Reshaping a helical minibinder against FliH

The starting design is an 82-residue minibinder of three helices that lies against the helices of FliH, a bacterial flagellar assembly protein. Its effects on binding, like all the structures described here, come from computation rather than measurement.

Target sequence: MGLDAQGIDPLAPLHERSWASPEQEEEYMERVKAKAKDAARTILAQAMTQAETIKEEAYQQGYEQGRTAASQEQEGYEQERASKLGDLIQGLQQETQAVRARQCKDMALLLKAAAEKVVATELKTHSLSILENLLHEALQLIDSREHLTISCAPADTAFLEDLLARTSQAYPGLEQWIVKSSPALEPGGLKVESRNGMVDNSIASRYALVSEIIEQVNLENDQ

Starting binder: MSFSDDDDDEDDEEEFEKLEKLAEQILELIGLYFRLMIMGGSSESKEEIKEELKEKLKELFDKFENDWITFDFIEYILMAIQ

This is the structural model for those sequences.
Amino acid sequence: MGLDAQGIDPLAPLHERSWASPEQEEEYMERVKAKAKDAARTILAQAMTQAETIKEEAYQQGYEQGRTAASQEQEGYEQERASKLGDLIQGLQQETQAVRARQCKDMALLLKAAAEKVVATELKTHSLSILENLLHEALQLIDSREHLTISCAPADTAFLEDLLARTSQAYPGLEQWIVKSSPALEPGGLKVESRNGMVDNSIASRYALVSEIIEQVNLENDQ
Amino acid sequence: MSFSDDDDDEDDEEEFEKLEKLAEQILELIGLYFRLMIMGGSSESKEEIKEELKEKLKELFDKFENDWITFDFIEYILMAIQ
Repeated sequence: MGLDAQGIDPLAPLHERSWASPEQEEEYMERVKAKAKDAARTILAQAMTQAETIKEEAYQQGYEQGRTAASQEQEGYEQERASKLGDLIQGLQQETQAVRARQCKDMALLLKAAAEKVVATELKTHSLSILENLLHEALQLIDSREHLTISCAPADTAFLEDLLARTSQAYPGLEQWIVKSSPALEPGGLKVESRNGMVDNSIASRYALVSEIIEQVNLENDQ
Repeated sequence: MSFSDDDDDEDDEEEFEKLEKLAEQILELIGLYFRLMIMGGSSESKEEIKEELKEKLKELFDKFENDWITFDFIEYILMAIQ
């Protein structure tokens, strides 16, 4: 089983071990794929049916409006007839453009929400090992380690104090720090401040990087 | 316009499979990229995955702009993960 294969090594959270063995990661990915595939197939079939219905109704409505206008304009209004037909066509084009723009915007929003779910799944498994890794990264990036204020989620404060005490023995210059509890930070994330610098290793900042990729690609396609 | 071919039912399943595969690839890349950012990875690995993610996202957006796919398709991606 995965639990037995994982044989928890106290040091493994960082690198020696995945939060799952290669087989467990592959099994997890296979389950995600299978669930997504089954659900996507069902919803896609329903979505395709709904799309065809909406498309047909819009087409039939436009067709009937055009026929009615043409039928009513049989006598002496050649110019008015052409103008009404042009207005109908323009209206249909504007509705199509508006629908397409909304669809692209909604797709970007849904992809961001899907990314949030993927991110939340990754976070639930190893929040303390994440905190440890993000602390080490921040200590590598900060300009000075002499007087640090380190903010974290309230639930992480005790662990972070213990982690810093252990880490200070390995890091020259890390001698004085203050741990602040911040309800605005999600578990696993942290912010490190020195006199002249700050490193934002919050979970929100990491998710923002993924969200920005989605937005950037969406904006480039809108040109 | 979309009038040219009204009855093309057999292509719906092939198109669905292509979209499903693309969505799976995008979600896998998002998870991998995020994992590299929180658990660590080389700058080269992060950039490689970021570029691949950008390519797949462009492919999805291009396909969505050129095809009439309802918003319900995108919504189920969220529900399928839950």

On the binder's first helix, Ile30 and Phe34 meet a largely nonpolar target surface that includes Ala115, Val119, Leu123 and Val210, while Arg35 forms a salt bridge with target Glu122. On the second, Leu57 rests against target Ile213, Ile214 and Val217, and Phe61 reaches from target Met107 across to Asn221. Each candidate is made from the best design so far, its parent, and compared with it. Swaps always refer to binder residues.

The first candidate, Lys58Leu, ranks lower than the starting design. Leucine keeps the second helix's contact with target Val217 but cannot form lysine's salt bridge to Glu220. The pose shifts, and binder Asp62 loses its hydrogen bond to target Asn221. The lost charge pair is the likely cost.

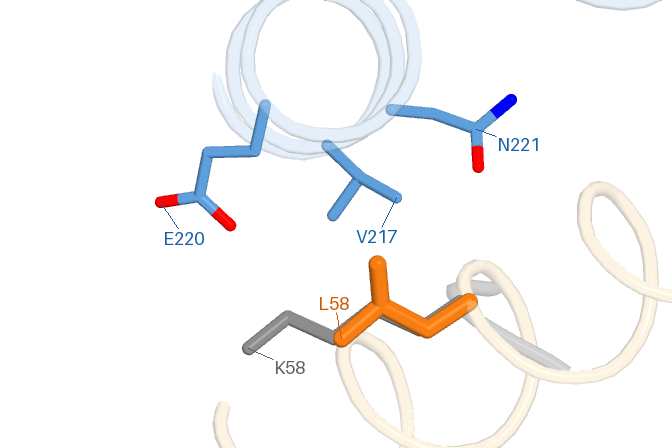
Lys58Leu near target Val217, Glu220 and Asn221, with the old side chain gray, the new one orange and the target's residues blue. Dashes in these pictures mark polar contacts in a single prediction; the discussion ignores those that don't recur across predictions.

Glu28Gln/Leu57Phe/Lys58Glu/Phe73Tyr underperforms in silico. It cannot be placed reliably on the target, so only the old contacts offer clues. Binder positions 28 and 73 had no steady contact, whereas a ring at 57 could crowd target Ile213, Ile214 and Val217, and glutamate at 58 could repel Glu220.

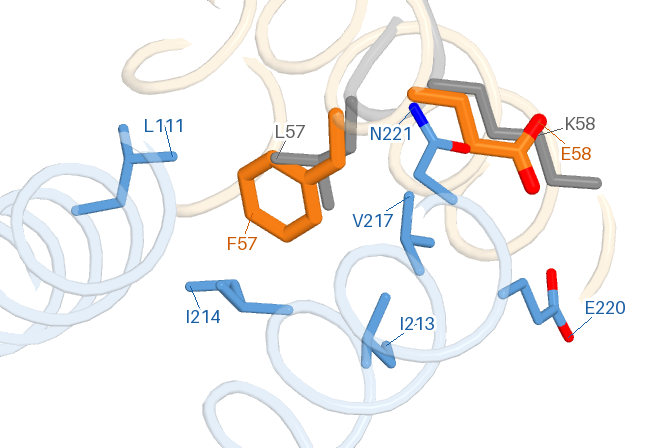
Leu57Phe and Lys58Glu laid onto the parent's pose, near target Ile213, Ile214, Val217 and Glu220.

With Ser2Asn/Ser4Gly/Glu20Arg/Glu65Lys, computed binding goes up, and this becomes the parent. Only position 65, on the second helix, touches the target steadily. Its glutamate sat near the like charge of target Asp222; lysine removes that pairing, keeps a backbone hydrogen bond to Arg100 and adds a bond to the backbone of Asn221. Relief of repulsion is plausible, although the swaps come together and the pose shifts.

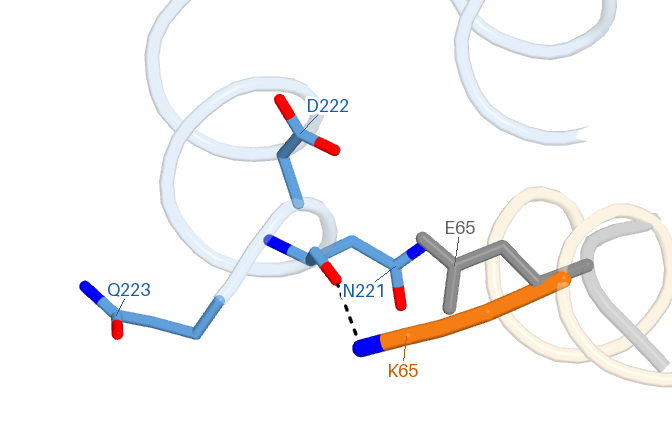
Glu65Lys near target Asn221, Asp222 and Gln223, with the old binder laid onto the new pose.

Glu24Pro/Phe61Tyr/Phe64Tyr makes the modelled interaction much weaker and leaves the binding position uncertain. The parent's Phe61 and Phe64 both touch target Met107, and added hydroxyls may fit poorly there. Proline at 24 could also disrupt the first helix, although that position had no steady target contact.

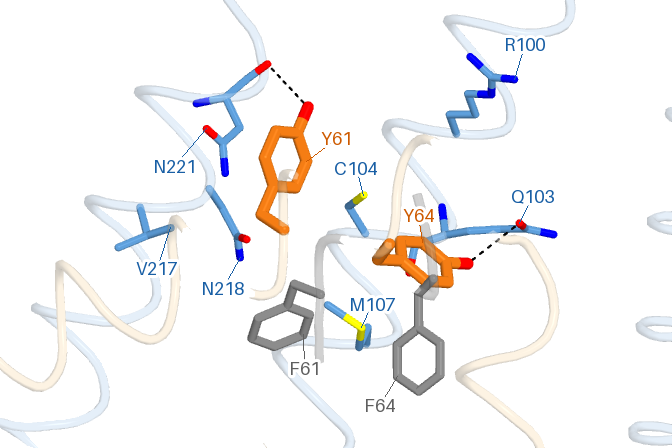
Phe61Tyr and Phe64Tyr near target Gln103, Cys104, Met107, Val217 and Asn221.

Lys21Glu outperforms the parent in silico and is carried forward. Neither residue at this first-helix position holds a contact with the target. Elsewhere, binder Gln82 gains a backbone hydrogen bond to target Lys117, but the contacts do not show how the charge reversal helps.

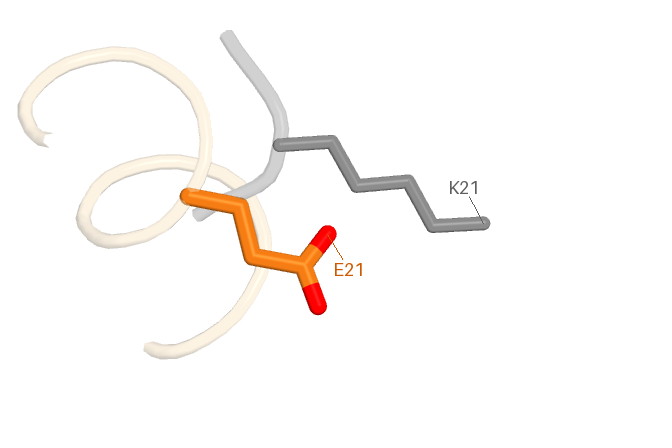
Lys21Glu, with no target residue close enough to be drawn.

For Glu17Asp/Gly31Asp/Lys50Leu/Leu57Phe, computed binding goes down sharply, and no dependable pose emerges. Binder Gly31 lay just beside target Val118 and Glu122, so aspartate could bring both crowding and repulsion. Phenylalanine again replaces the well-placed Leu57, and the binder's Lys50, which touched target Ile213, changes too. No single swap can be blamed.

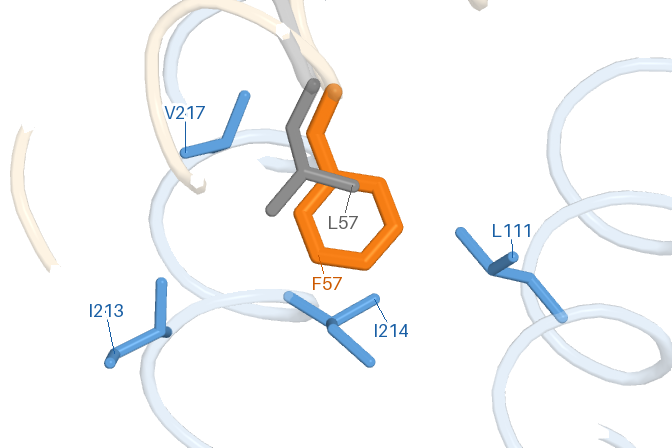
Leu57Phe laid onto the parent's pose, near target Leu111, Ile213, Ile214 and Val217.

Phe3Val/Asp9Lys/Lys65Tyr/Ile69Leu ranks far lower. Tyrosine at 65 touches target Cys104 but gives up the hydrogen bonds to Arg100 and Asn221. In the following loop, Ile69 bonded to target Gln103 through its backbone and lay against Met107, whereas leucine only grazes Met107. The pose shifts, and these losses probably matter more than the swaps at 3 and 9, which make no steady contact.

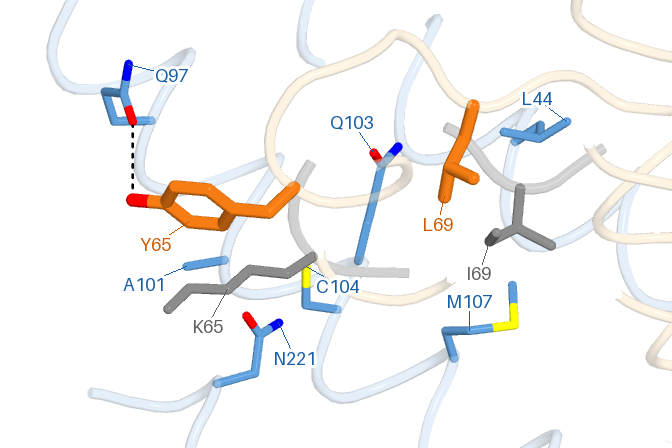
Lys65Tyr and Ile69Leu near target Gln103, Cys104, Met107 and Asn221.

The modelled interaction gets much weaker with Phe34Tyr/Lys54Leu/Asp67Phe, whose placement is unresolved. The parent's Phe34 sits among target Val119, Glu122, Leu123 and Arg206, where a hydroxyl may lack room. However, binder Lys54 also touched target Val217, and the backbone of binder Asp67 bonded to target Gln103, so the cause remains open.

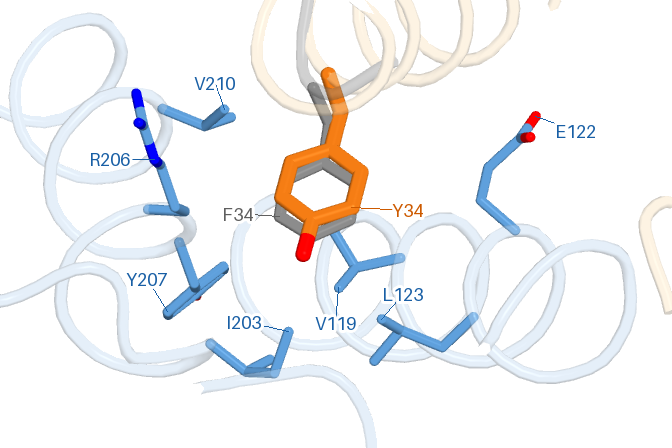
Phe34Tyr among target Val119, Glu122, Leu123, Ile203 and Arg206.

Ile38Thr underperforms by a wide margin in silico. In the parent, this first-helix isoleucine lies against target Ile130. Threonine is smaller and more polar and might cover that surface less well, but the candidate has no trustworthy pose to confirm this.

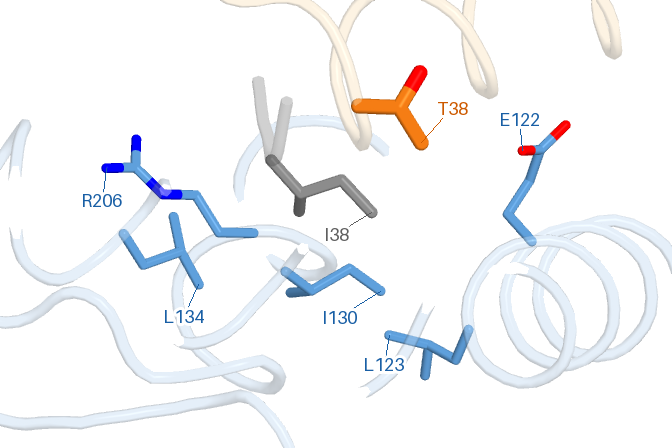
Ile38Thr laid onto the parent's pose, near target Leu123, Ile130, Leu134 and Arg206.

Glu28Gln/Ile38Thr/Gln82Leu ranks higher and becomes the parent. Here Thr38 keeps the contact with target Ile130, reaches Arg206 and makes a backbone hydrogen bond to Asn133. At the binder's C terminus, leucine trades a backbone bond to target Lys117 for packing against Ala114 and Lys117, while Gln28 has no steady contact. Because Ile38Thr alone ranked far lower, its effect seems to depend on the accompanying swaps; the added nonpolar contact at 82 may be what compensates.

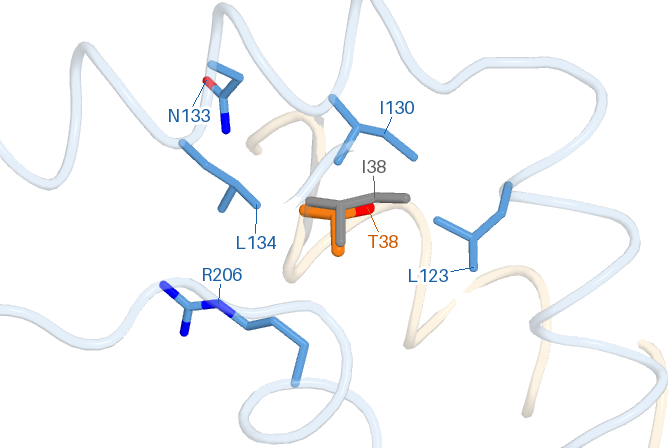
Ile38Thr near target Ile130, Asn133, Leu134 and Arg206.

Computed binding goes up with Asp62Lys/Asp67Ser/Phe73Gln, and all three swaps are kept. Binder position 62 brushes target Asn221 before and after, Ser67 in the loop now just reaches target Arg100, and position 73 has no steady contact. Such marginal contacts do not explain the gain.

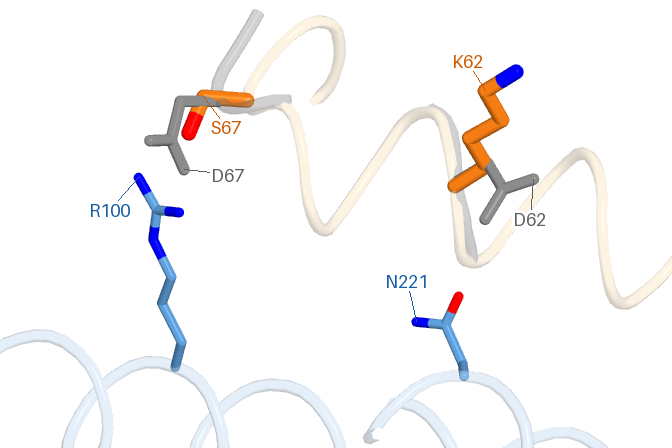
Asp62Lys and Asp67Ser near target Arg100 and Asn221.

Met1Asn/Leu60Ile/Leu78Ile gives a much weaker modelled interaction. Binder Leu60 rested on target Leu111, but isoleucine only skims Met107. On the third helix, Ile78 keeps target Leu110 and Ala114 and adds Leu111. The pose shifts, separating binder Ile30 from target Val210 and binder Tyr33 from target Ile213. Isoleucine branches closer to the backbone than leucine, and that difference in shape may upset the packing.

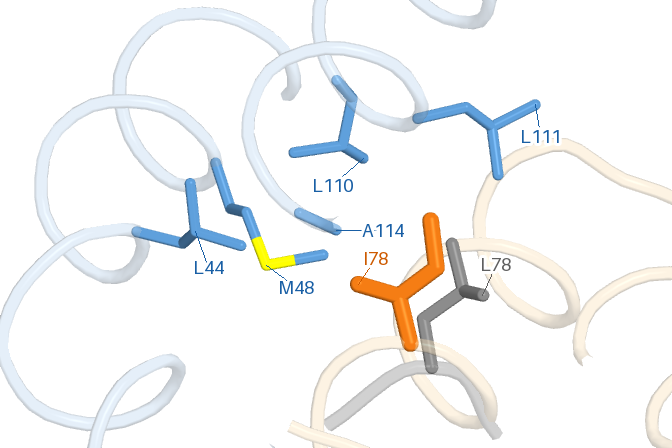
Leu78Ile near target Leu110, Leu111 and Ala114, with the old binder laid onto the new pose.

Thr38Val/Met39Leu/Lys50Tyr/Phe71His ranks well below the parent. The first three swaps preserve their target contacts, and Leu39 adds target Ser129. On the third helix, however, Phe71 covered target Asp106, Met107 and Leu110, while the smaller, more polar histidine only just meets Asp106. That loss is a likely contributor, as is the broken salt bridge between binder Lys58 and target Glu220 in the shifted pose.

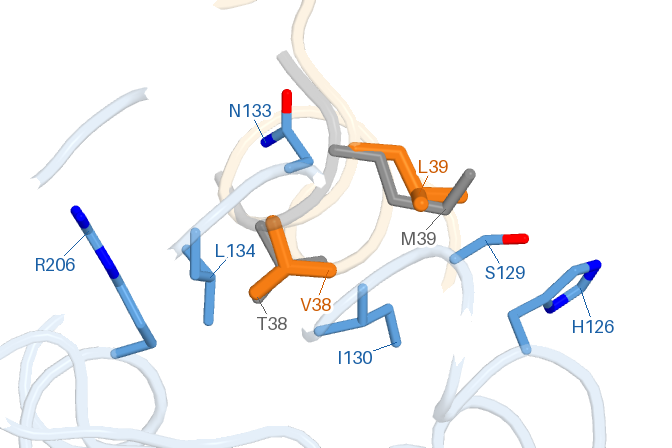
Thr38Val and Met39Leu near target His126, Ser129, Ile130, Asn133 and Arg206.

With Arg35Lys/Leu53Lys/Phe61Tyr/Lys65Arg, computed binding goes down steeply and the pose is left in doubt. The swaps at 35 and 65 keep their charge but alter the groups that bonded to target Glu122 and Asn221. Lysine at 53 puts a charge where leucine met target Ile213, and Tyr61 adds a hydroxyl to a closely surrounded ring. Any of these could contribute.

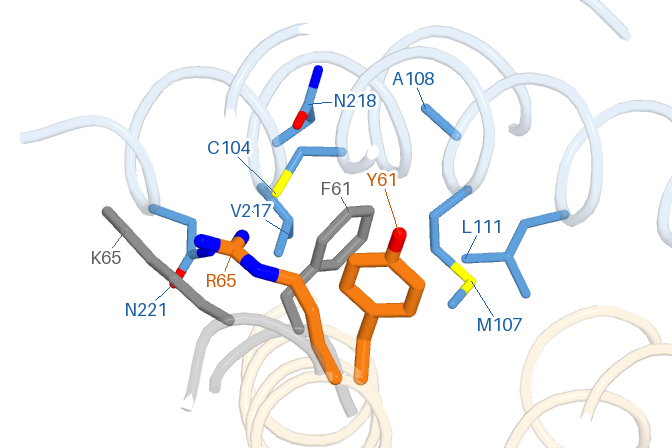
Phe61Tyr and Lys65Arg laid onto the parent's pose, near target Cys104, Met107, Val217 and Asn221.

Met37Asp/Thr38Gln/Leu57Val underperforms heavily in silico and has no reliable placement. Aspartate at 37 brings a negative charge near target Leu134 and Glu137, which methionine touched lightly. Glutamine at 38 may be too long for the space beside target Ile130, and valine at 57 too short to reach Ile214 and Val217.

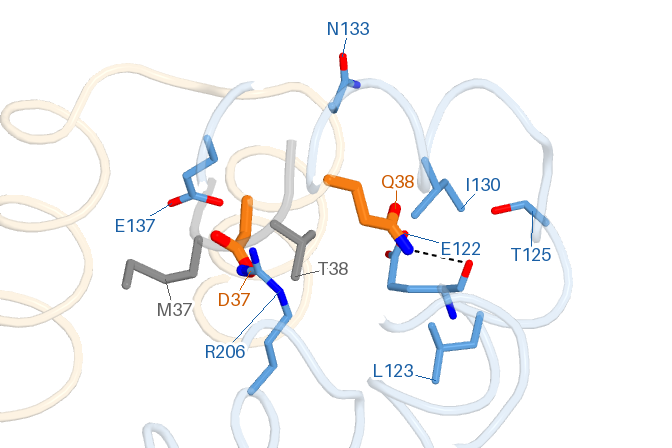
Met37Asp and Thr38Gln near target Ile130, Asn133, Glu137 and Arg206.

The candidate Leu27Ile/Gly31Ala/Arg35Met/Phe61Tyr ranks far lower. Methionine at 35 still touches target Glu122 but cannot form a salt bridge. Tyr61 keeps target Cys104 and Asn221 yet leaves Met107, Ala108, Leu111 and Val217. In the shifted pose, binder Ile27 and Ala31 move from target Val118 toward Ala115. Every candidate containing Tyr61 has ranked far lower, which suggests that the site disfavors a hydroxyl, although that swap never appears alone.

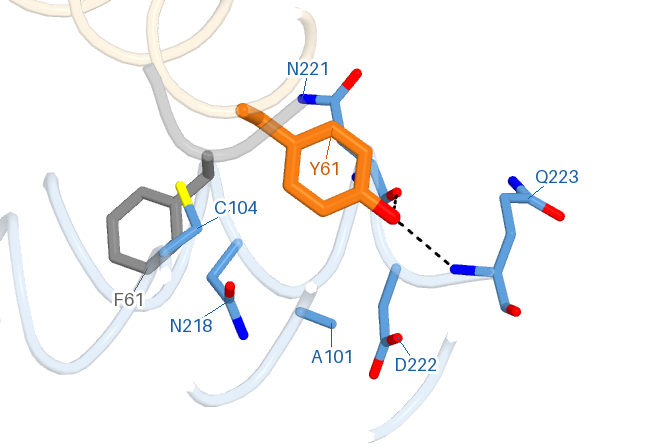
Phe61Tyr near target Ala101, Cys104, Asn218 and Asn221, with the old binder laid onto the new pose.

The best design overall carries Ser2Asn/Ser4Gly/Glu20Arg/Glu65Lys, Lys21Glu, Glu28Gln/Ile38Thr/Gln82Leu and Asp62Lys/Asp67Ser/Phe73Gln. It ranks far higher than the start, and its interface is predicted with confidence.

Final binder: MNFGDDDDDEDDEEEFEKLRELAEQILQLIGLYFRLMTMGGSSESKEEIKEELKEKLKELFKKFKNSWITFDQIEYILMAIL

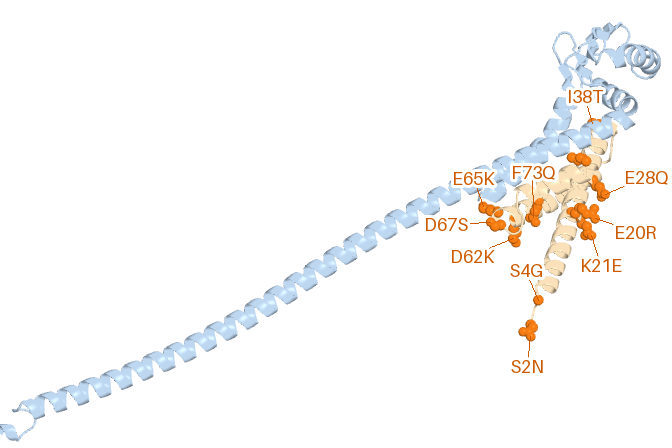
The final complex, with the target pale blue, the binder pale orange and the side chains that differ from the start as orange spheres.

Against FliH, the predictions favor a closely fitted nonpolar core. Binder Ile30 and Phe34 cover the target from Ala115 to Leu123, Leu57 meets target Ile214 and Val217, and Leu60 and Phe61 meet target Leu111. Binder Phe64, Phe71, Ile74, Leu78 and Leu82 extend the contact from target Met107 to Lys117. Around this core the predictions favor positive side chains: Arg35 for target Glu122, Lys58 for target Glu220, and Lys65 for the backbone of target Asn221. Threonine suits binder position 38 in the final combination, but not as a lone swap.

The predictions disfavor removing the charge at binder position 58. With less certainty, because the swaps came in groups, they also disfavor hydroxyls on the binder's interface phenylalanines, changes of size or branching at its core leucines, a polar ring at 71, and acidic side chains facing target Glu122, Glu220 or Asp222.